User: The target is a DUF2059 domain-containing protein from Marinobacterium.

Target sequence: MLCRYSLKGFTALASLMLGLLLMPGVPAQAQDLSTQQVEAYIALMPEVKTFANQIDPALGQRLRTELQPVAGEDFRPHARGLSILQQQQPGQLQQLDQLARGGRFVDAQSWAWVGDRVLIGYAALKAEAAYPQILELARSMQTMDPALQAMMPPQFQSRVAQIGVMAQEVAKVSEADKQVLRPFLGQLDAHWKNEWQAYQSSTTAR

Starting minibinder: VSKSDIQLLKMLILMFGLTEESLEIFLDWITSYLRYKGYSEEEVEETVRDLRDFYYNNREERRSIGRFFAEFFGIPDPN

In silico complex, binder last:
């Protein structure tokens, strides 16, 4: 949970700025992720985890729900978390901004952009290795009969939308990002394996 | 029933985190859809049986995929 709290808690400003910075003809994701950016993100993870442990528990609980995939939106949980933090605890967003600037990032927004690329690229590499069905689903969703969707029971509608967003995000990860991330899989596994176990304990109890 | 339709429906079974109760709601949805498409009752029954068997025969894969979505994307694992 701590890794997910850190990754999901800090995207407030980036969502607004990203919307203003998107240029026609050169998508926001045209820039390749660099080795130096991945190194900086991984190096900052312990300090972000410590910061995240200081966030109010009620806000932390809300972030777990609010950072889930949303139909019709790109999945950018770091960026969205900064937006939420700006709205609800702007003093803590300033602290995260100072942390990022001390940790080889221009600001919290640049940290969040890298974090979203690392998270989704890491998930794509895991899907490639263990869950090829996710990539196949992304392709099949593009050709799904509209009548099948229209007849879907309401209880499945949000889940299909969330899974669809995720499958598309994973399928869109470039080979360049995968190549940059692949040497870091062991370090990312080490950081996120412990957080995964904590997340399982806190969410499964419900 | 076309191979591509069956493949899609099986992938949905792997990814929806269906319980035994929600599996039956899922299969009712698919039954209604296949009837809408004009398949015979024999074809519908055969397809629904195949999908139900797939659900029970792939329990570990369903659990593994559910954990992946929960771990990396925060989608609740209904199991």
């Amino acid at each position: 949970m701590l890794c997910r709290y850190s990754l999901k808690g800090f995207t407030a400003l980036a969502s607004l700025m990203l919307g203003l910075l998107l240029m026609p003809g050169v998508p926001a994701q045209a820039q390749d992720l660099s080795t130096q950016q991945v190194e900086a993100y991984i190096a900052l993870m312990p300090e972000v985890k410590t910061f995240a442990n200081q966030i109010d528990p009620a806000l932390g609980q809300r972030l777990r729900t609010e950072l889930q995939p949303v139909a019709g939106e790109d999945f950018r949980p770091h960026a969205r978390g900064l937006s939420i933090l700006q709205q609800q605890q702007p003093g803590q967003l300033q602290q995260l901004d100072q942390l990022a600037r001390g940790g080889r990032f221009v600001d919290a927004q640049s940290w969040a952009w890298v974090g979203d690329r690392v998270l989704i690229g890491y998930a794509a590499l895991k899907a490639e290795a263990a869950y090829p069905q996710i990539l196949e689903l992304a392709r099949s969703m593009q050709t799904m009969d509209p009548a099948l969707q229209a007849m879907m029971p309401p209880q499945f509608q949000s889940r299909v939308a969330q899974i669809g967003v995720m499958a598309q995000e994973v399928a869109k990860v470039s080979e360049a990002d995968k190549q940059v991330l692949r040497p870091f899989l062991g370090q990312l596994d080490a950081h996120w394996k412990n957080e995964w176990q904590a997340y399982q304990s806190s969410t499964t109890a419900r | 029933v076309s191979k591509s339709d069956i493949q899609l429906l099986k992938m949905l079974i792997l990814m929806f985190g269906l319980t035994e109760e929600s599996l039956e709601i899922f299969l009712d949805w698919i039954t209604s859809y296949l009837r809408y498409k004009g398949y015979s009752e024999e074809e519908v029954e055969e397809t629904v049986r195949d999908l139900r068997d797939f659900y029970y025969n792939n329990r570990e894969e369903r659990r593994s995929i559910g954990r992946f979505f929960a771990e990396f994307f925060g989608i609740p694992d209904p199991n």

Advisor: Every structure and binding effect here is computed, not measured.

User: What does the binder replacement Y33V do?

Advisor: Y33, in helix 2, hydrogen-bonds to target D145 and contacts A147, L148 and M151. The modelled interaction is about unchanged, so the start remains the reference for comparison. Valine loses D145 but keeps the three nonpolar partners, which may suffice.

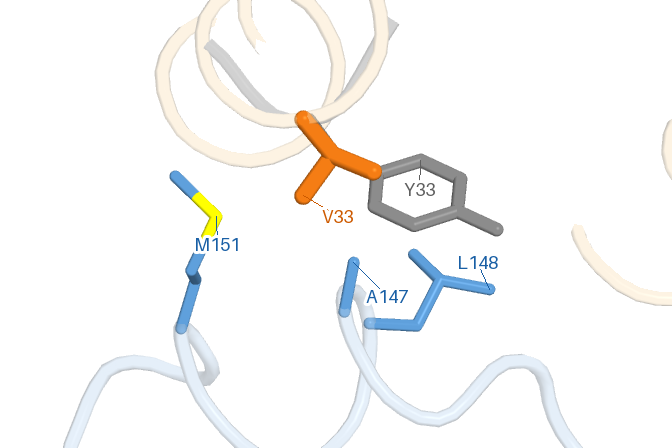
Y33V, with the old side chain gray, the new one orange, and target A147, L148 and M151 blue. Throughout, dashed lines are the polar contacts of just the one model drawn; only those that persist from model to model count as bonds in the text.

User: And E71Y/P76W?

Advisor: E71 rests against target W196, while P76 has a backbone hydrogen bond to target R159. The calculation shows no real preference. The binder shifts, Y71 reaches target L119, Y122 and W192, and W76 finds no stable partner, so gains may cancel losses.

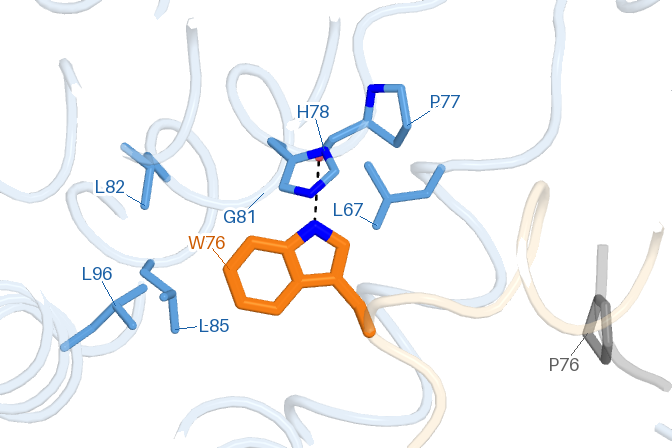
P76W with target L67, P77 and H78.

User: What about F16L/E71N?

Advisor: Loop residue F16 touches target F156, R159, V160 and I163, and E71 touches target W196. This mutant is favored by the calculation and becomes the reference. L16 gives up F156 but adds a backbone hydrogen bond to R159, as N71 does to W196. Leucine may fit the loop more comfortably, though either replacement could be responsible.

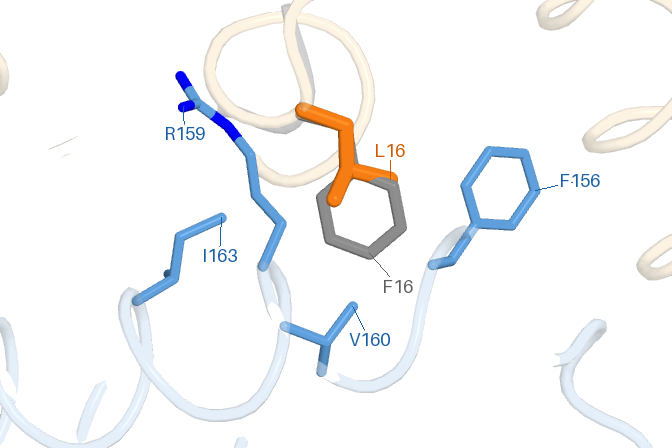
F16L with target F156, R159, V160 and I163.

User: How does F26L/F73N fare?

Advisor: F26 touches target F156, and F73 nestles among target P69, F75, A123 and M166. The modelled interaction gets weaker. In a shifted pose, L26 keeps F156, while N73 retains only P69 and adds a backbone hydrogen bond to target Q68. Lost nonpolar burial is a plausible cause.

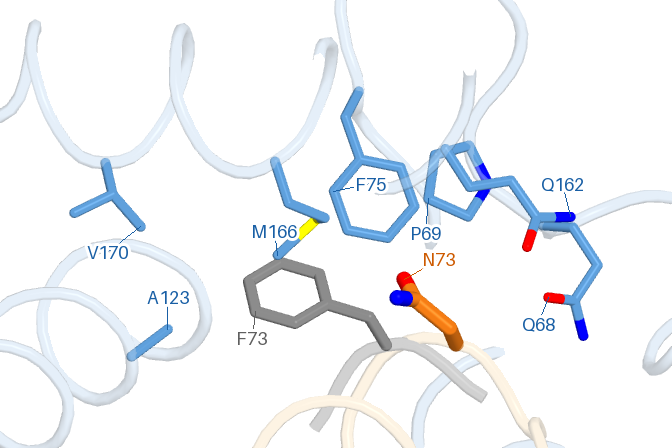
F73N with target Q68, P69, F75 and M166.

User: And L16Y/F26A?

Advisor: L16 contacts target R159, V160 and I163, and F26 contacts target F156. The calculation disfavors this pair. Both positions keep those partners, but binder K37 loses its salt bridge to target D145. Tyrosine's bulk or alanine's smaller surface could be to blame.

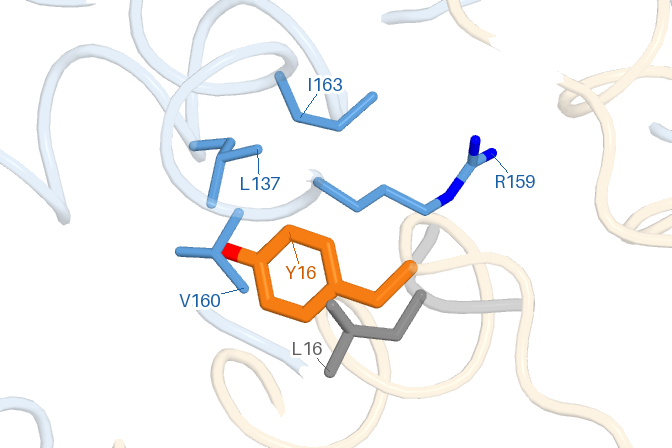
L16Y with target R159, V160 and I163.

User: What happens with M11L/F72V?

Advisor: M11, in helix 1, meets target Q133 and L137; F72, in helix 3, meets target Y122 and A123. The modelled interaction gets stronger, making this the reference. L11 adds target E136, and V72 sits against target L119, Y122 and W192. A compact side chain may suit that patch, although the replacements are not separated here.

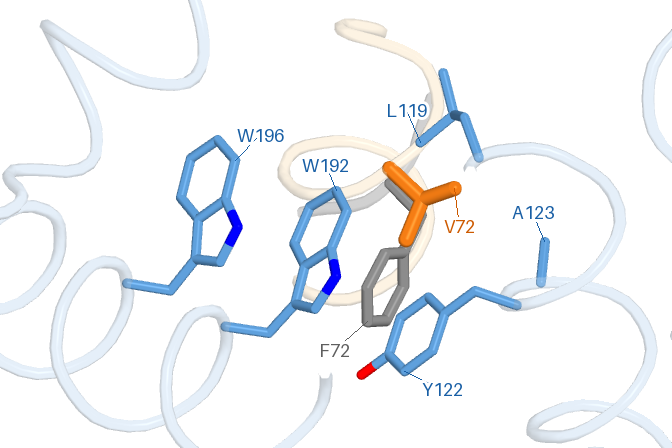
F72V with target L119, Y122, A123 and W192.

User: What if N71E restores the glutamate?

Advisor: N71 lies against target W196. Little changes in the calculation, and the reference keeps asparagine. Glutamate makes the same contact, suggesting that F16L mattered more in the earlier pair.

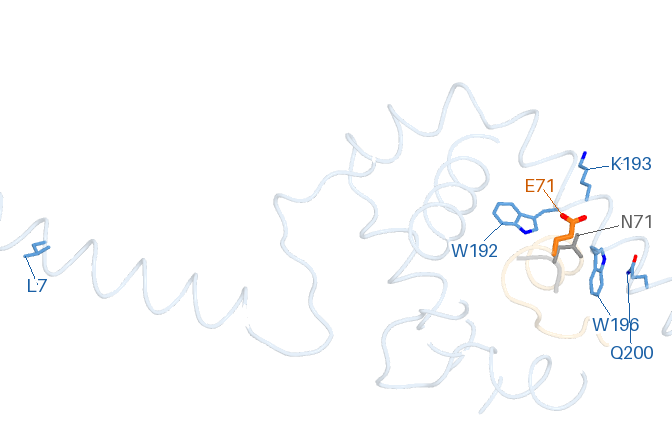
N71E with target W192, K193 and W196.

User: How about L8F/V72A?

Advisor: L8 touches target S140 and M144, and V72 touches target L119, Y122 and W192. The modelled interaction weakens. F8 adds target L137, M141 and L148, but A72 hardly reaches the target, a loss that may outweigh those gains.

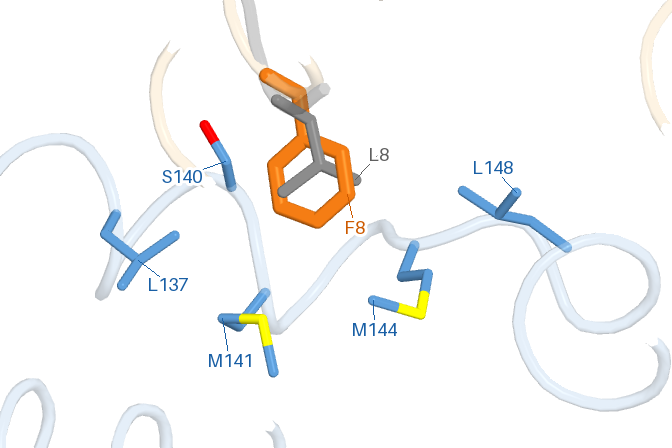
L8F with target L137, S140, M141, M144 and L148.

User: And F26L/Y33I?

Advisor: F26 leans on target F156, while Y33 engages target D145, A147, L148 and M151. This mutant is heavily disfavored by the calculation. L26 keeps F156, I33 keeps only L148, and binder W29 loses its F156 contact and its hydrogen bond to L148. Since valine was tolerated at 33, losing D145 is an unlikely sole cause; isoleucine's shape or F26L may unsettle helix 2.

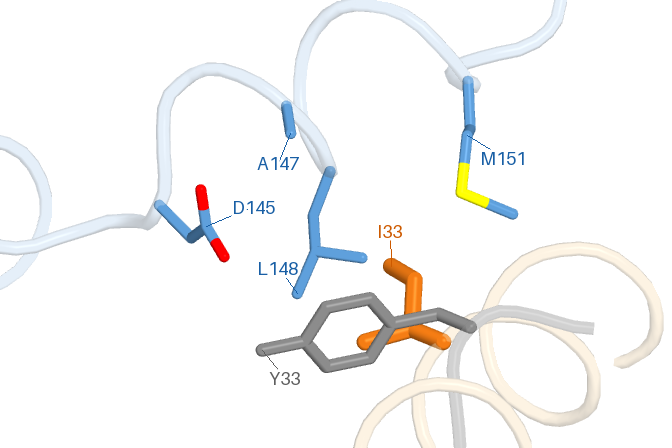
Y33I with target D145, A147, L148 and M151.

User: What does N71Q/V72I do?

Advisor: N71 contacts target W196, and V72 contacts target L119, Y122 and W192. The modelled interaction holds about steady. Q71 adds W192, while I72 trades it for target A123, so the patch seems similarly covered.

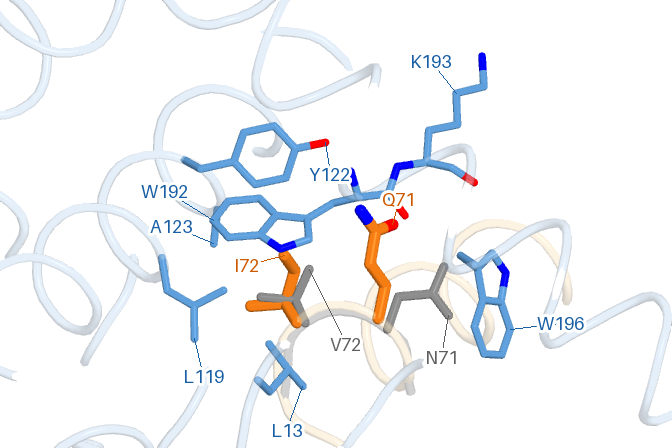
N71Q/V72I with target L119, Y122, W192 and W196.

User: And F69M?

Advisor: F69, in helix 3, touches target I134 and M166. The calculation favors methionine, which joins the reference. M69 keeps M166 and exchanges I134 for target I163, while binder F73 gains target V170. A flexible chain probably adapts better to this nonpolar surface than a rigid ring.

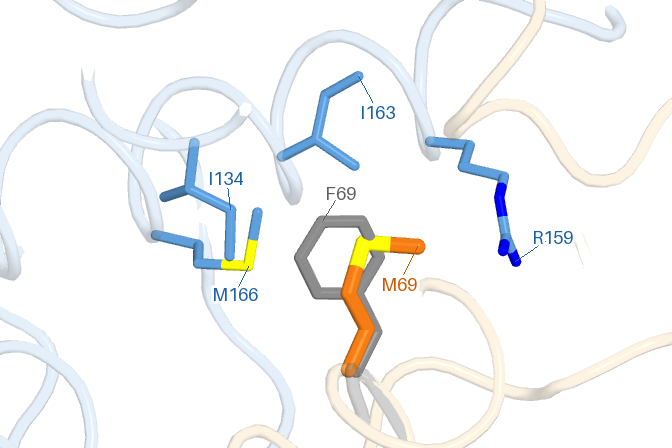
F69M with target I134, I163 and M166.

User: What about A70R?

Advisor: A70 only grazes target W196. The calculation is essentially indifferent. Arginine finds no lasting partner, suggesting that this position contributes little.

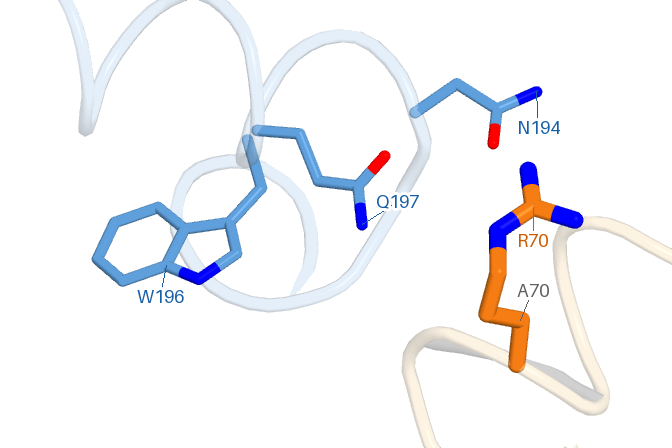
A70R with target N194, W196 and Q197.

User: How does S22L compare?

Advisor: S22 lightly brushes target Q155 and F156. The modelled interaction stays much the same. Leucine makes fuller contact with F156, perhaps redundantly, since other binder residues already cover that ring.

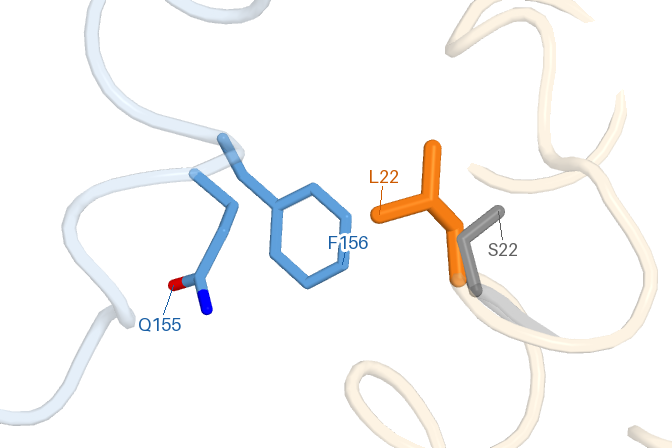
S22L with target Q155 and F156.

User: And W29F/F73W?

Advisor: W29 hydrogen-bonds to the backbone of target L148 and M151 and also contacts M152, P153 and F156. F73 sits among target P69, F75, I120, A123, M166 and V170. The modelled interaction gets much weaker. F29, lacking the indole NH, loses both bonds, along with F156. W73 hydrogen-bonds to A123's backbone and reaches target I134 and A167, but leaves P69, F75 and I120. Either disruption could be costly.

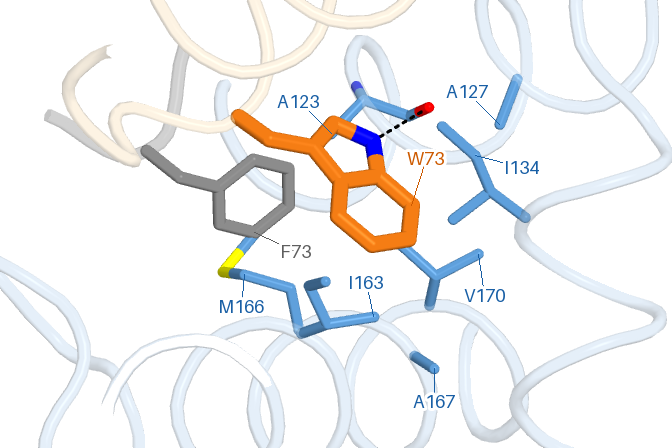
F73W with target A123, I134, M166, A167 and V170.

User: What does F73N do alone?

Advisor: F73 fills that same nonpolar target pocket. The calculation strongly disfavors the replacement. Asparagine touches only target P69, and binder M15 and L16 lose backbone hydrogen bonds to target R159. A small polar group likely leaves the pocket underfilled.

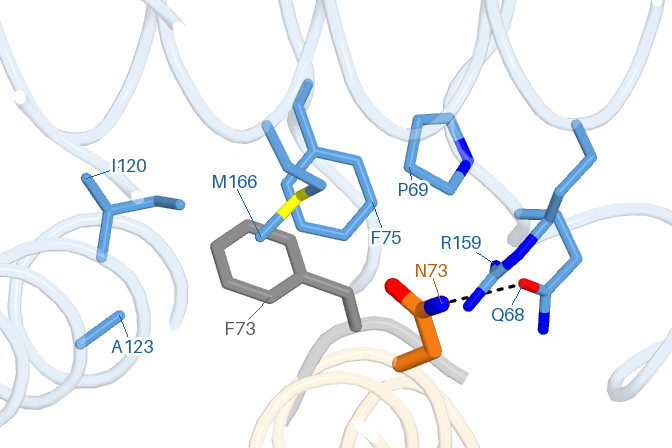
F73N with target P69, F75, I120, A123 and M166.

User: And S32W?

Advisor: S32 scarcely reaches target M151. No clear change appears in the modelled interaction. Tryptophan also just skims M151, so its bulk probably stays outside the interface.

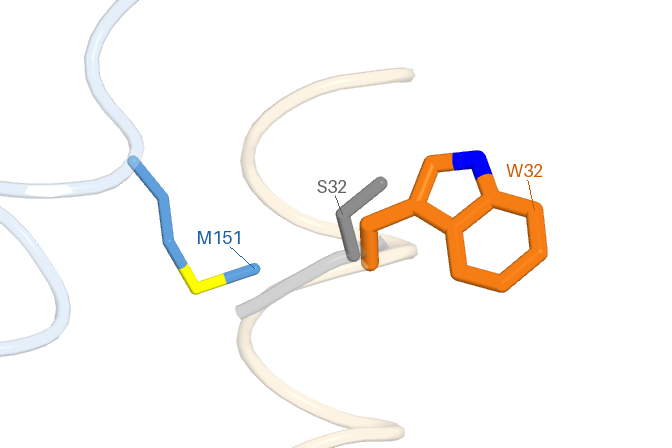
S32W with target M151.

User: What about L11M/I25F?

Advisor: L11 contacts target Q133, E136 and L137, and I25 contacts target P153, Q155 and F156. The calculation puts this mutant about level with the reference. M11 keeps all three partners, while F25 keeps only F156. Methionine's apparent adequacy hints that F72V drove the gain from M11L/F72V.

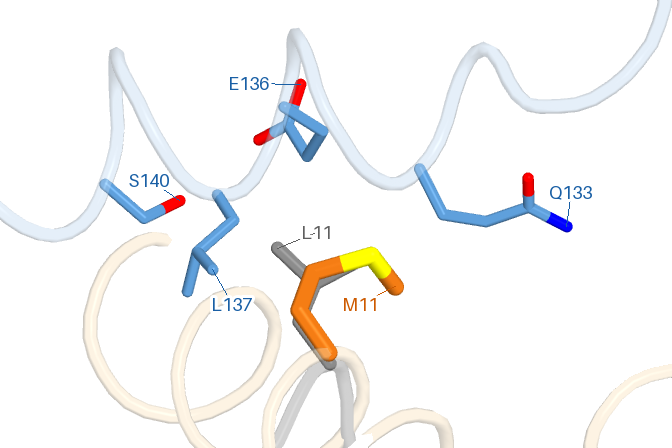
L11M with target Q133, E136 and L137.

User: And L11Y/G17E?

Advisor: L11 lies on target Q133, E136 and L137, while loop residue G17 grazes target R159. The modelled interaction is weaker. Y11 keeps its partners and hydrogen-bonds to E136, E17 remains marginal, and binder M15 loses its backbone hydrogen bond to R159. Replacing glycine may strain the loop, though tyrosine could also fit poorly.

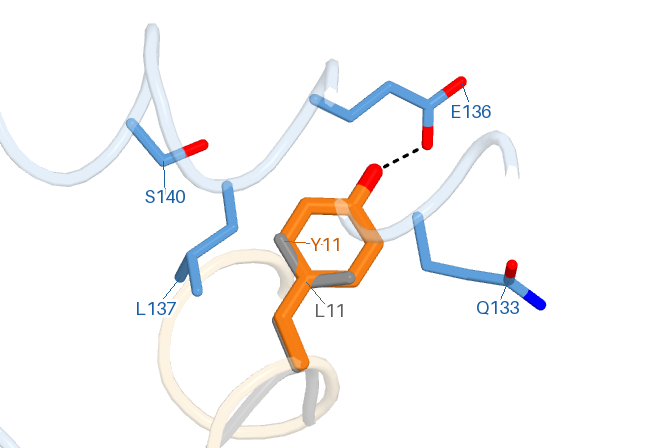
L11Y with target Q133, E136 and L137.

User: Which design comes out best overall?

Advisor: The reference carrying M11L/F16L/F69M/E71N/F72V, whose modelled interaction is much stronger than the start's.

Its sequence: VSKSDIQLLKLLILMLGLTEESLEIFLDWITSYLRYKGYSEEEVEETVRDLRDFYYNNREERRSIGRFMANVFGIPDPN

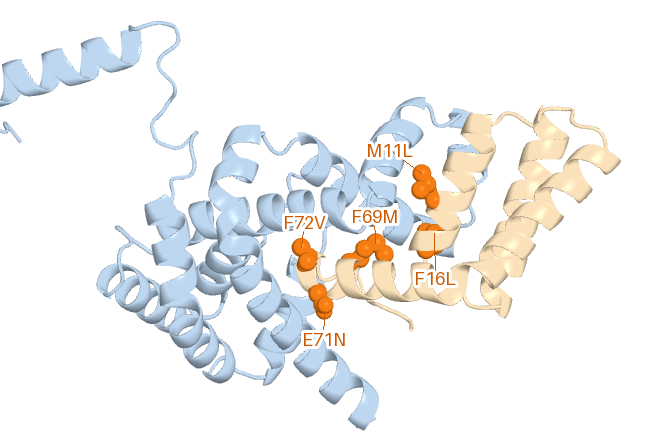
The final complex, with the target pale blue, the binder pale orange and the replaced side chains as orange spheres.

User: What does this target want from a binder?

Advisor: The predictions favor well-fitted nonpolar side chains. The clearest case is binder F73, in the pocket around target P69, F75, A123 and M166. Nearby, they prefer flexible methionine at binder position 69 and, judging from paired replacements, valine or isoleucine at 72.

In the binder's first loop, they appear to favor L16 and G17, with backbone hydrogen bonds from M15 and L16 to target R159. In helix 2, F26 and W29 look worth keeping against the target stretch from L148 to F156, although neither is replaced alone. Leucine or methionine serves at binder position 11.

Added bulk at binder positions 22, 32 and 70 brings no predicted benefit, and 71 accepts several polar side chains. The calculations argue most directly against a small polar residue at 73. Less certainly, because each comes with a second replacement, they discourage tyrosine at 11 or 16, isoleucine at 33, alanine at 72 and tryptophan at 73.